# A Two-Helix Minibinder on a RES Domain: A Study in Side-Chain Choice

The target was a RES domain-containing protein from Gammaproteobacteria; the sequence studied may be only one domain of it.

Target sequence: MAQRLDRTLTAYRIGDPTGEFPIFDATGSTRHPGRWNDAETPVIYAGEHYSTAMLEKLAHADGLMPPDQHFIQITLPRGLSYEMVTKDHLPDWAAPDCVAAREYGVRWVAEQRSVVLFVPSFVARVEHNVLINPEHREFGKIETSIPHPVWWDRRLFGTD

The binder was a minibinder of 66 residues whose two helices both lay against the target.

Starting binder sequence: NSADEDKVTDDDIRLMLAALEYQHEAYLAASSGDGSFDQDAYDAMMDEAAPFFKKARKQFKKYLKQ

Structure prediction before any mutation:
Amino acid sequence: MAQRLDRTLTAYRIGDPTGEFPIFDATGSTRHPGRWNDAETPVIYAGEHYSTAMLEKLAHADGLMPPDQHFIQITLPRGLSYEMVTKDHLPDWAAPDCVAAREYGVRWVAEQRSVVLFVPSFVARVEHNVLINPEHREFGKIETSIPHPVWWDRRLFGTD
Amino acid sequence: NSADEDKVTDDDIRLMLAALEYQHEAYLAASSGDGSFDQDAYDAMMDEAAPFFKKARKQFKKYLKQ
Repeated sequence: MAQRLDRTLTAYRIGDPTGEFPIFDATGSTRHPGRWNDAETPVIYAGEHYSTAMLEKLAHADGLMPPDQHFIQITLPRGLSYEMVTKDHLPDWAAPDCVAAREYGVRWVAEQRSVVLFVPSFVARVEHNVLINPEHREFGKIETSIPHPVWWDRRLFGTD
Repeated sequence: NSADEDKVTDDDIRLMLAALEYQHEAYLAASSGDGSFDQDAYDAMMDEAAPFFKKARKQFKKYLKQ
């Protein structure tokens, strides 16, 4: 039996709202699979906090400040189904080949166990990423904000 | 040992995450329901944390250089 959120949570996803697909969309994950999915398995990746999502974006930016980035707030209402992966229960999750993580994520989607999966963040190691199964029957309960601009503030990223 | 000094620790990651959350909180505090944005309030909050951001920038440089 899937666990249920005991309070409403907010997750965060960052992307370009002028891109080919909306920020709240799984198509990119099938074109460029993440750690937890394969090309046959659409998944929406989000960060547990704004900071999680930002650090993930910076790590993939390879030191360059990507233009036109916006964040959305993803509302996960109380009572939504979830499952959690811990580092202790899947010790090979961080392997560079992604085999353990990908097998877990693909099976989680195929078995429709929950709409949300909390996973360890490879980049923000002390926090979780939030994976969302767009094919789950509870997906329609999830709401999102309009996109808000991400500012690469010089006080955080400048040389002075 | 210089290799150990370049390593990004969990505490370094927590520092970077905290700095990013502070920026987010400053952005939200400056934002209004009508879509307007109080730049002066945002800047004041960010400037108040300048010493903290100076530390965080050092860690971001180390982290992104890897």

Structures and outcomes alike were computed, not measured: each verdict on binding rests on how a structure prediction model judged the modelled interface.

## The site

The target offered a mixed surface. Leu55, Leu58 and Ala59 formed an oily patch on its helices, with Val123 and Ala124 on a nearby loop. Arg125 and Arg155 supplied positive charge, Glu127 negative charge, and Phe71 and Trp151 aromatic surface.

In the starting model, binder helix 1 ran over Ser51, Leu55 and Glu127 through Leu17, and reached Tyr12, Tyr50 and Phe71 through His24. Binder helix 2 met Arg155 through Asp43 and Asp47, and Leu156 through Met46 and Phe53. Each mutant described below was built on the incumbent, the best design up to that point.

## The Trp151 edge and the Leu55–Leu58 patch

The first mutant carried Q23M and A56F. On helix 1, the side chain of binder Gln23 hydrogen-bonded to the backbone of target Trp151 and lay against Leu156. Ala56, on helix 2, had no steady contact. The pair was a better predicted binder than the start and became the incumbent. Met23 now touched Trp151, Trp152, Asp153 and Leu156, while Phe56 covered Leu55, Leu58, Ala59 and Val123. The added hydrophobic contact probably helped, though the two mutations cannot be separated.

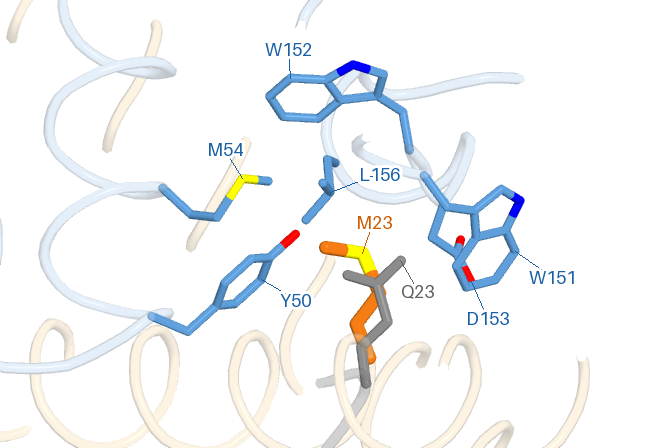
Q23M is shown with the old side chain in gray, the new one in orange and target residues Tyr50, Met54, Trp151, Trp152, Asp153 and Leu156 in blue. In every panel, a dashed line is a polar contact in that particular model; the discussion ignores those that don't recur across predictions.

The next mutant combined A50D with F56M. Binder Ala50 sat against target Arg155, and Phe56 held the oily patch just described. The calculation strongly disfavored this mutant, and the incumbent stayed. Asp50 still touched Arg155, but Met56 reached only Leu55 and Leu58, losing Ala59 and Val123. A slimmer, non-aromatic side chain may have filled the patch less well, yet these contacts alone do not explain so large a drop.

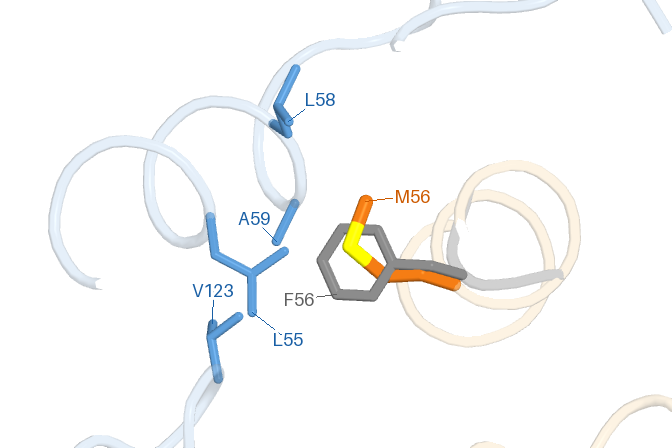
F56M is shown beside target residues Leu55, Leu58, Ala59 and Val123.

R14M and R57L came next. On helix 1, binder Arg14 packed against target Val126; on helix 2, the side chain of Arg57 hydrogen-bonded to the backbone of Leu156 and Phe157 and also touched Phe157. This mutant was predicted to bind worse, so the incumbent was kept. Met14 still met Val126, whereas Leu57 shifted to Leu58 and made no hydrogen bond. Leucine cannot replace arginine's polar contacts, a likely part of the loss.

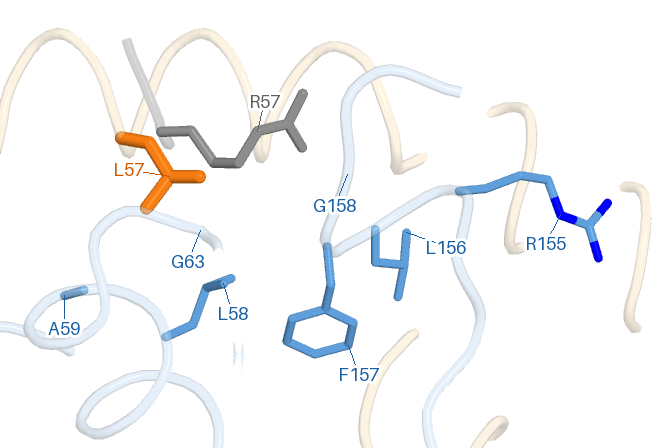
R57L is shown with target residues Leu58, Ala59, Gly63, Arg155, Leu156, Phe157 and Gly158.

Two helix 1 positions then changed together, M23S and Y27V. Binder Met23 covered Trp151, Trp152, Asp153 and Leu156 of the target, and Tyr27 lay against Phe71 and Trp151. The double mutant was a poorer predicted binder and was set aside. Ser23 made only a marginal contact with Tyr50, and Val27 kept Trp151 but lost Phe71. Both replacements were smaller, which probably left the aromatic edge less covered.

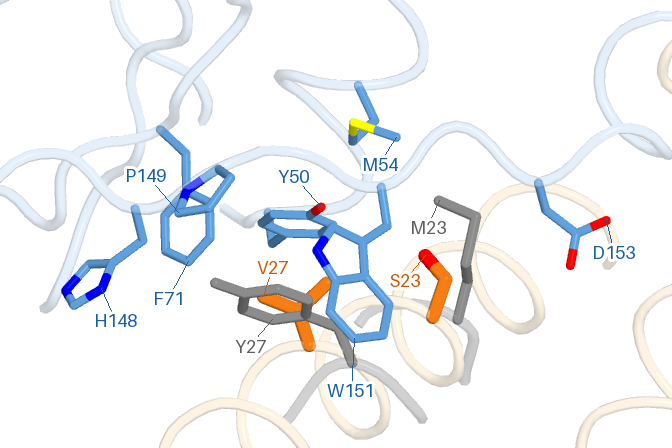
M23S and Y27V are shown near target residues Tyr50, Met54, Phe71, His148, Pro149, Trp151 and Asp153.

## Around Arg155 and the oily patch

D43L was paired with F56I. Binder Asp43, on helix 2, formed a salt bridge with target Arg155 and also a hydrogen bond to it from its own backbone; Phe56 covered Leu55, Leu58, Ala59 and Val123. The pair was predicted to be harmful, and the incumbent stood. Leu43 scarcely met Arg155, and Ile56 retained only Val123. Leucine has no charge or polar group to offer an arginine, a plausible reason for part of the decline.

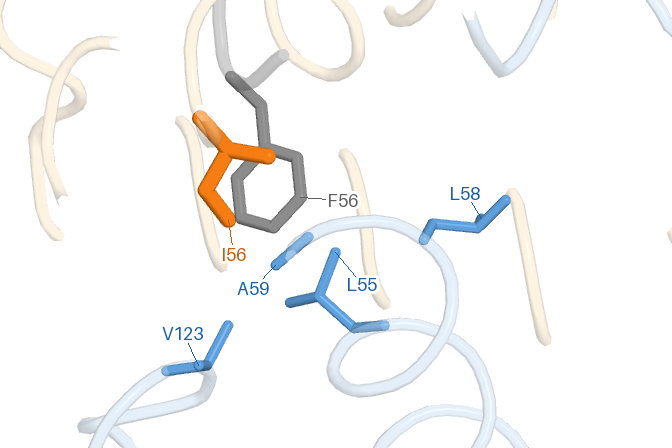
F56I is shown against target residues Leu55, Leu58, Ala59 and Val123.

The same aspartate was replaced again in a mutant carrying D43W and R57L. Asp43 held target Arg155 as before, while Arg57 bonded to the backbone of Leu156 and Phe157. The calculation disfavored this combination too, leaving the incumbent in place. Trp43 packed against Arg155, but the neighboring Asp47 lost its salt bridge to that residue. Leu57 touched Leu58 and Gly63 without hydrogen bonds. The lost polar contacts may have outweighed the added bulk.

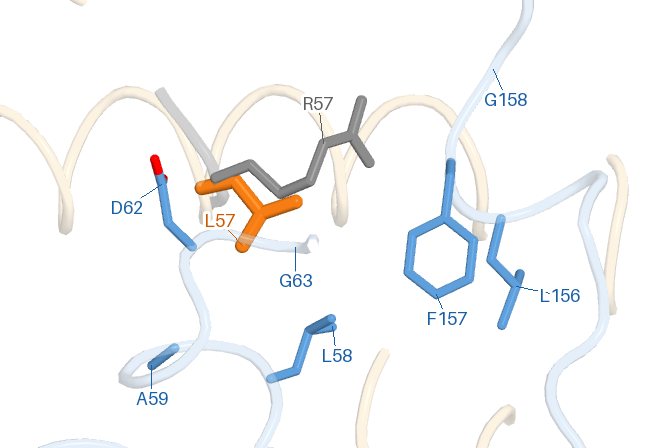
R57L is shown with target residues Leu58, Ala59, Asp62, Gly63, Leu156, Phe157 and Gly158.

L17R and F56L followed. Binder Leu17, on helix 1, touched Ser51, Leu55, Ala124 and Glu127 of the target; Phe56 was in its usual place on the patch. Together they made a poorer predicted binder, and the incumbent remained. Arg17 gained a salt bridge with Glu127 and a hydrogen bond to His49 but gave up Leu55 and Ala124, while Leu56 kept only Ala59 and Val123. The new polar bonds apparently did not repay the lost hydrophobic contact.

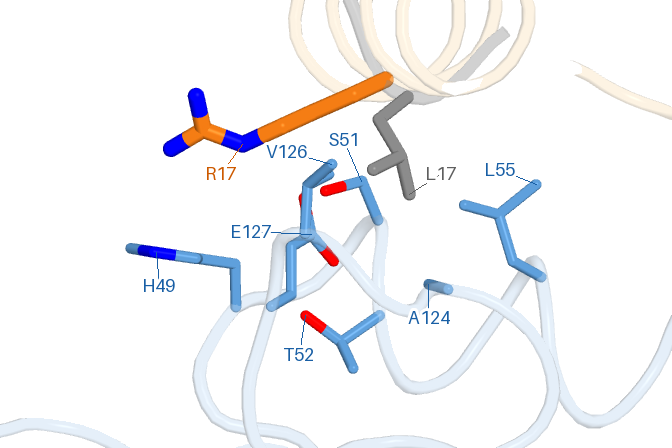
L17R is shown among target residues His49, Ser51, Thr52, Leu55, Ala124, Val126 and Glu127.

Another mutant joined M23F to R57P. Binder Met23 spanned target residues Trp151 to Asp153 and Leu156, and Arg57 made its backbone-directed hydrogen bonds at Leu156 and Phe157. The result was predicted to bind far worse, and it was not carried forward. Phe23 kept only Leu156, and Pro57 had no steady contact. Proline fits poorly within a helix, so it may have disturbed helix 2, but the share owed to each mutation is unknown.

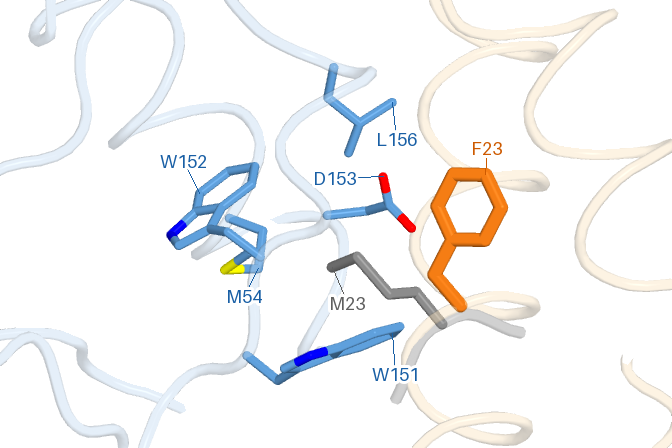
M23F is shown near target residues Met54, Trp151, Trp152, Asp153 and Leu156.

## The Ser51 and Glu127 side of helix 1

E21R and A50R each introduced an arginine. Binder Glu21 hydrogen-bonded to target Ser51, including its backbone, and Ala50 touched Arg155. This mutant was predicted to be harmful, so the incumbent was retained. Arg21 exchanged the Ser51 contacts for a salt bridge with Glu127, while Arg50 lay close to Arg155. Repulsion between those like charges is a reasonable suspect, though the change at position 21 may also have contributed.

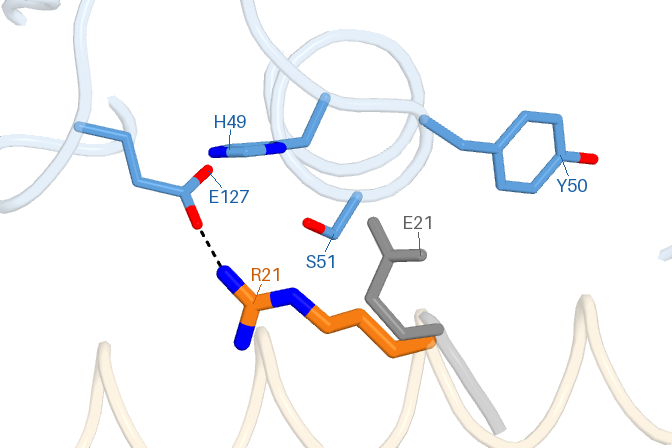
E21R is shown with target residues His49, Tyr50, Ser51 and Glu127.

L17Q and F53K were tried together. Binder Leu17 touched Ser51, Leu55, Ala124 and Glu127, and Phe53, on helix 2, packed against target Leu58 and Leu156. The calculation rated the pair far below the incumbent, which stayed. Gln17 bonded to Glu127 but lost Ala124; Lys53 bonded to the backbone of Gly158 but lost Leu58. Placing polar and charged groups against largely oily surface probably carried a cost that the new hydrogen bonds did not cover.

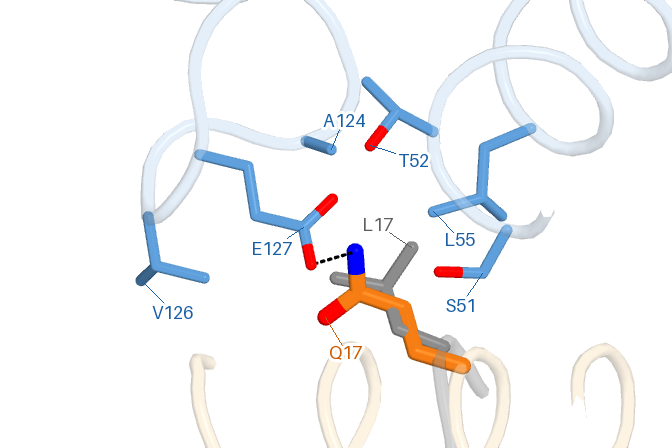
L17Q is shown with target residues Ser51, Thr52, Leu55, Ala124, Val126 and Glu127.

## The Arg125 end and the Val123 loop

V8Y and I13L altered the start of the binder. Val8, in the loop before helix 1, hydrogen-bonded to target Arg125 through its own backbone, and Ile13 packed against Leu55 and Ala124. The mutant was predicted to be harmless, about level with the incumbent, which was therefore kept. Tyr8 preserved the backbone bond and added side-chain contact with Arg125. Leu13 traded Leu55 for Arg125 and Val126. The exchange of one oily side chain for another seemed to be tolerated.

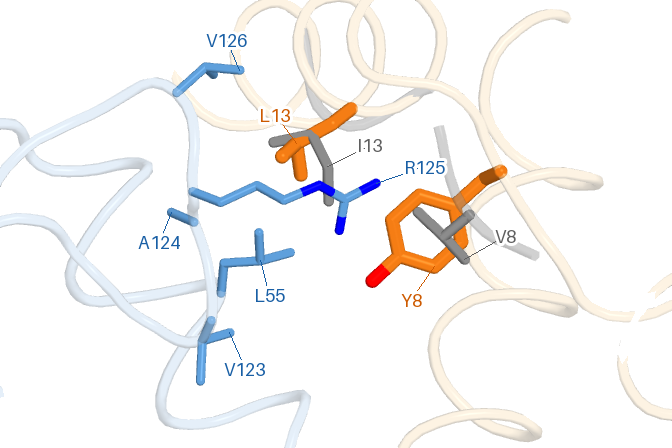
V8Y and I13L are shown near target residues Leu55, Val123, Ala124, Arg125 and Val126.

D43E was then combined with F60I, both on helix 2. Binder Asp43 made its salt bridge and backbone hydrogen bond to target Arg155, and Phe60 touched Ala59 and Val123. The calculation neither favored nor disfavored the change to any real extent, and the incumbent stood. Glu43 reproduced both interactions with Arg155, while Ile60 kept Ala59 but lost Val123. Keeping the negative charge at position 43 likely helped preserve the predicted binding.

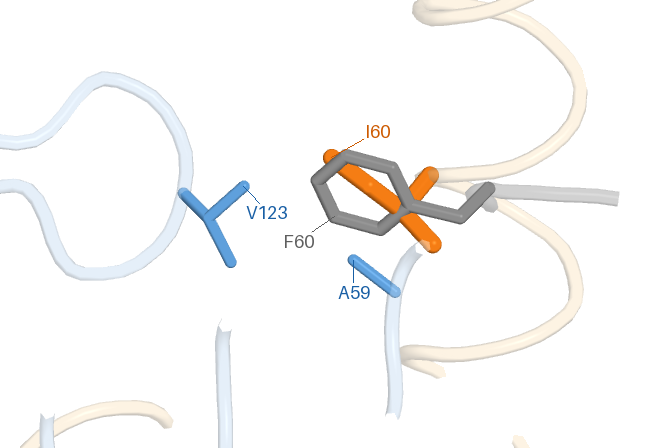
F60I is shown beside target residues Ala59 and Val123.

V8A and I13W returned to the Arg125 end. Val8 contributed its backbone hydrogen bond to that arginine, and Ile13 its contacts with Leu55 and Ala124 of the target. This mutant was predicted to bind worse and was dropped. Ala8 had no steady contact, while Trp13 touched Leu55, Val123, Arg125 and Val126. More contact at position 13 thus did not bring better predicted binding; tryptophan's bulk may have fitted poorly there, but the contacts do not settle the matter.

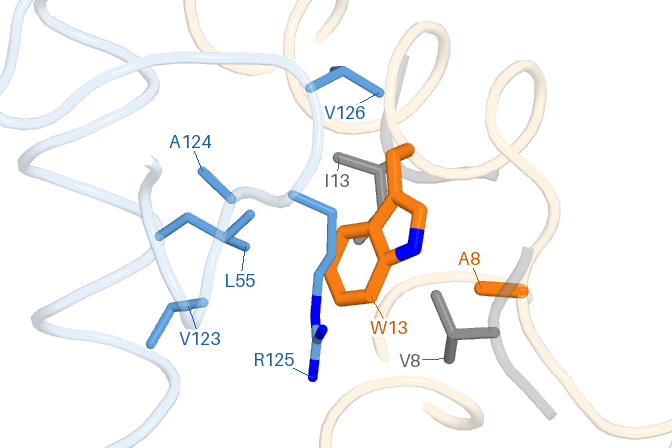
V8A and I13W are shown with target residues Leu55, Val123, Ala124, Arg125 and Val126.

## Helix 2 along Arg155 to Gly158, and the helix 1 core

D47E and R57H lay on the same face of helix 2. Binder Asp47 formed a salt bridge with target Arg155, and Arg57 hydrogen-bonded to the backbone of Leu156 and Phe157. The pair came out about even with the incumbent, which was not replaced. Glu47 kept the salt bridge. His57 kept a hydrogen bond to the backbone of Leu156 and touched Leu58 and Phe157. Retaining charge at one position and polarity at the other probably made these substitutions tolerable.

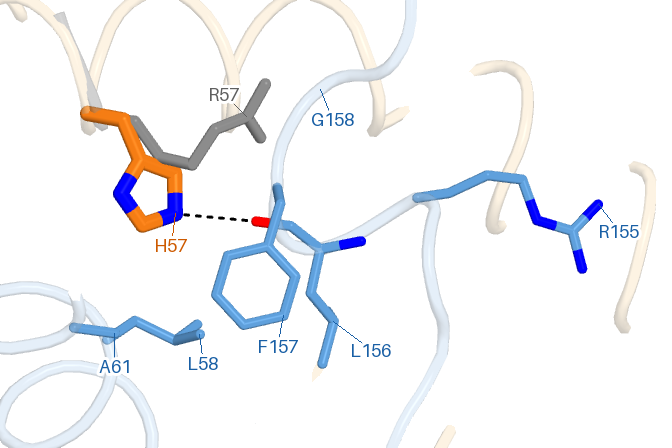
R57H is shown with target residues Leu58, Ala61, Arg155, Leu156, Phe157 and Gly158.

L20V and F53V trimmed two hydrophobic side chains. Binder Leu20, on helix 1, touched Ser51, Met54, Leu55, Leu58 and Leu156; Phe53 met Leu58 and Leu156 from helix 2. The mutant was a far poorer predicted binder, and the incumbent held. Val20 no longer reached the three leucines, and Val53 kept only Leu156. The smaller side chains probably left this oily region underfilled, although either mutation could account for most of the loss.

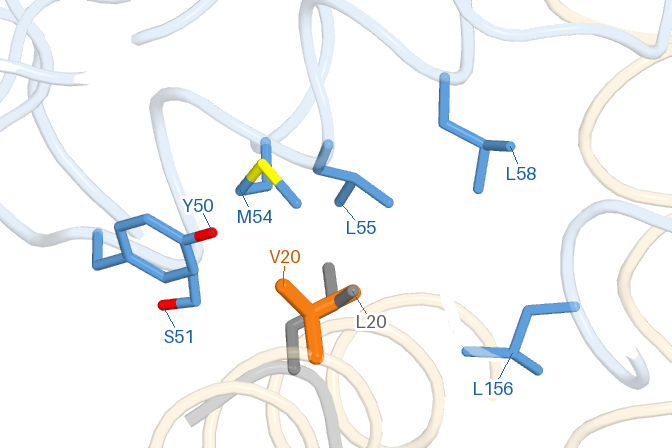
L20V is shown among target residues Tyr50, Ser51, Met54, Leu55, Leu58 and Leu156.

L17D and M46E put two acidic residues into the interface. Binder Leu17 touched Ser51, Leu55, Ala124 and Glu127, while Met46, on helix 2, packed against Asp153, Arg155 and Leu156. Predicted binding fell sharply, and the incumbent was unchanged. The model did not settle on a trustworthy placement, so no new contacts can be read. Asp17 would probably have been unwelcome near Glu127, since like charges repel, but the effect of M46E was not isolated.

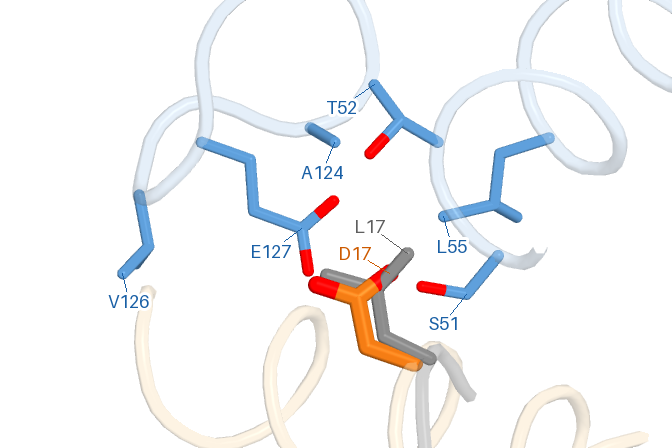
L17D is shown with target residues Ser51, Thr52, Leu55, Ala124, Val126 and Glu127.

## Arg155 and the Phe71 edge

D43N was joined by K62G. Binder Asp43 held target Arg155 through a salt bridge and a backbone hydrogen bond; Lys62, in the loop after helix 2, had no steady contact. The calculation favored this mutant, which became the new incumbent. Asn43 kept the backbone bond and added a side-chain hydrogen bond to Arg155, and Gly62 came only marginally near target Asp62. Polarity without full charge evidently sufficed at position 43, but the contacts do not show why the pair improved.

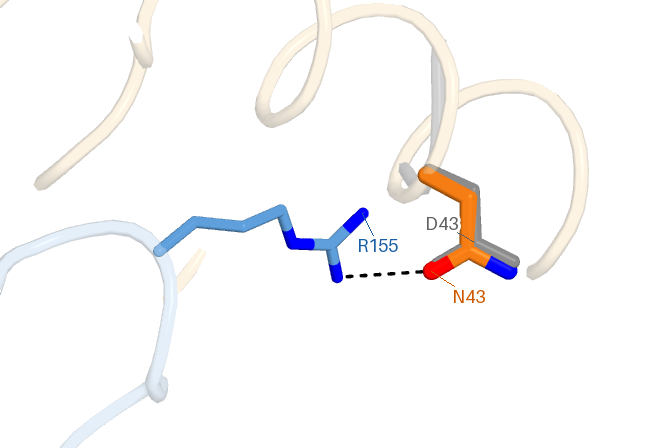
D43N is shown beside target residue Arg155.

I13T and Y27F were tested on this new background. Binder Ile13 packed against Leu55 and Ala124, and Tyr27 against Phe71 and Trp151 of the target. The mutant was predicted to bind about as well as the incumbent, which was kept. Thr13 retained Ala124 and Phe27 retained Trp151, but Val8 and Asp10 both lost their polar contacts with Arg125. Phe27 remained aromatic, which may have helped; why the Arg125 losses cost so little is unclear.

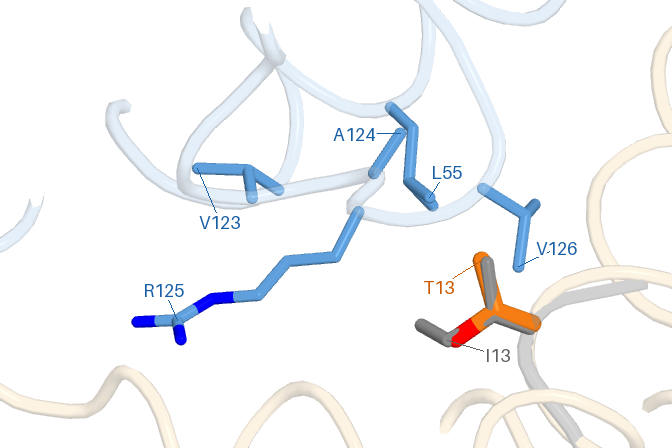
I13T is shown near target residues Leu55, Val123, Ala124, Arg125 and Val126.

Y27F appeared again, now with R57M. Binder Tyr27 touched Phe71 and Trp151, and Arg57 hydrogen-bonded to the backbone of target Leu156 while packing against Phe157. This version was disfavored by the calculation, and the incumbent survived. Phe27 kept Phe71; Met57 touched Leu58 and Phe157 but lost the hydrogen bond. Because Y27F had been tolerated in the previous pairing, suspicion falls more on R57M, whose side chain cannot make that bond, though this remains an inference.

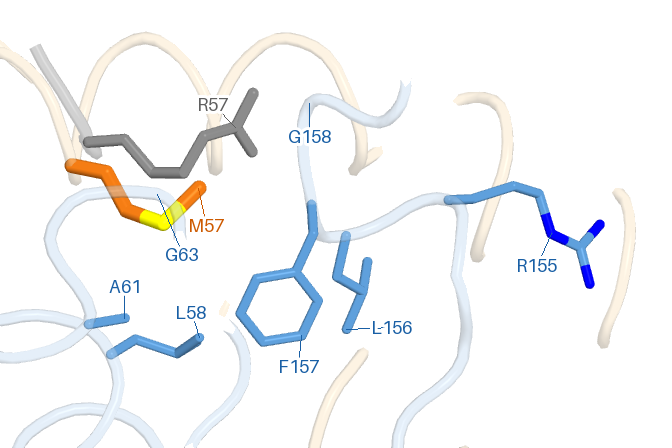
R57M is shown with target residues Leu58, Ala61, Gly63, Arg155, Leu156, Phe157 and Gly158.

The best design overall was therefore the one carrying Q23M, A56F, D43N and K62G, a better predicted binder than the start.

Final binder sequence: NSADEDKVTDDDIRLMLAALEYMHEAYLAASSGDGSFDQDAYNAMMDEAAPFFKKFRKQFKGYLKQ

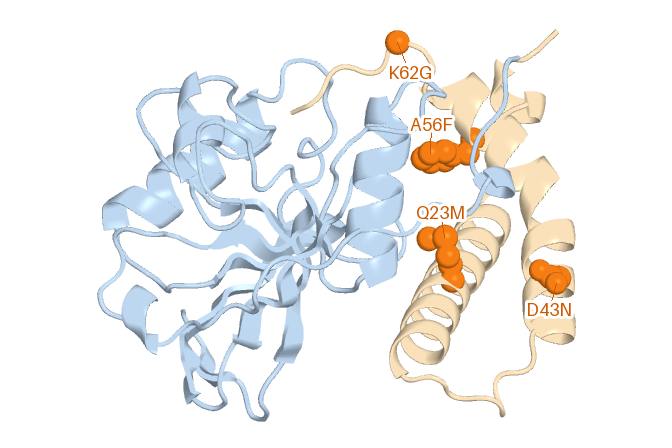
The whole final complex is shown with the target in pale blue, the binder in pale orange and the side chains that differ from the start as orange spheres.

## What this target wanted from a binder

The predictions favored a hydrophobic center flanked by polar contacts. Over the target's Leu55, Leu58 and Leu156, they favored leucine at binder positions 17 and 20 and phenylalanine at 53 and 56. Polar replacements at 17 and smaller or charged ones at 53 all appeared in losing mutants, as did methionine, isoleucine and leucine at 56. Methionine suited position 23, beside Trp151; serine and phenylalanine there did not prosper. All of these came in pairs, so the fault of any one is likely rather than proven.

Arg155 called for a polar partner. At position 43, asparagine appeared in the best design and glutamate was tolerated, whereas leucine and tryptophan came with losses. Acidic residues at 47 kept the salt bridge. At position 50, both arginine and aspartate came in losing pairs, leaving alanine as the safer choice. Position 57 favored a side chain able to hydrogen-bond to the backbone near Leu156: arginine or, less certainly, histidine, but not leucine, methionine or proline.

Some places were more forgiving. Position 13 accepted leucine or threonine without a clear predicted change, although tryptophan arrived in a losing pair. Position 27 accepted phenylalanine in one pairing, and position 60 accepted isoleucine. For a new design, the predictions favored filling the leucine patch with large hydrophobic side chains, answering Arg155 with polar or acidic ones, and avoiding charge in the oily center, even where it promised a new salt bridge.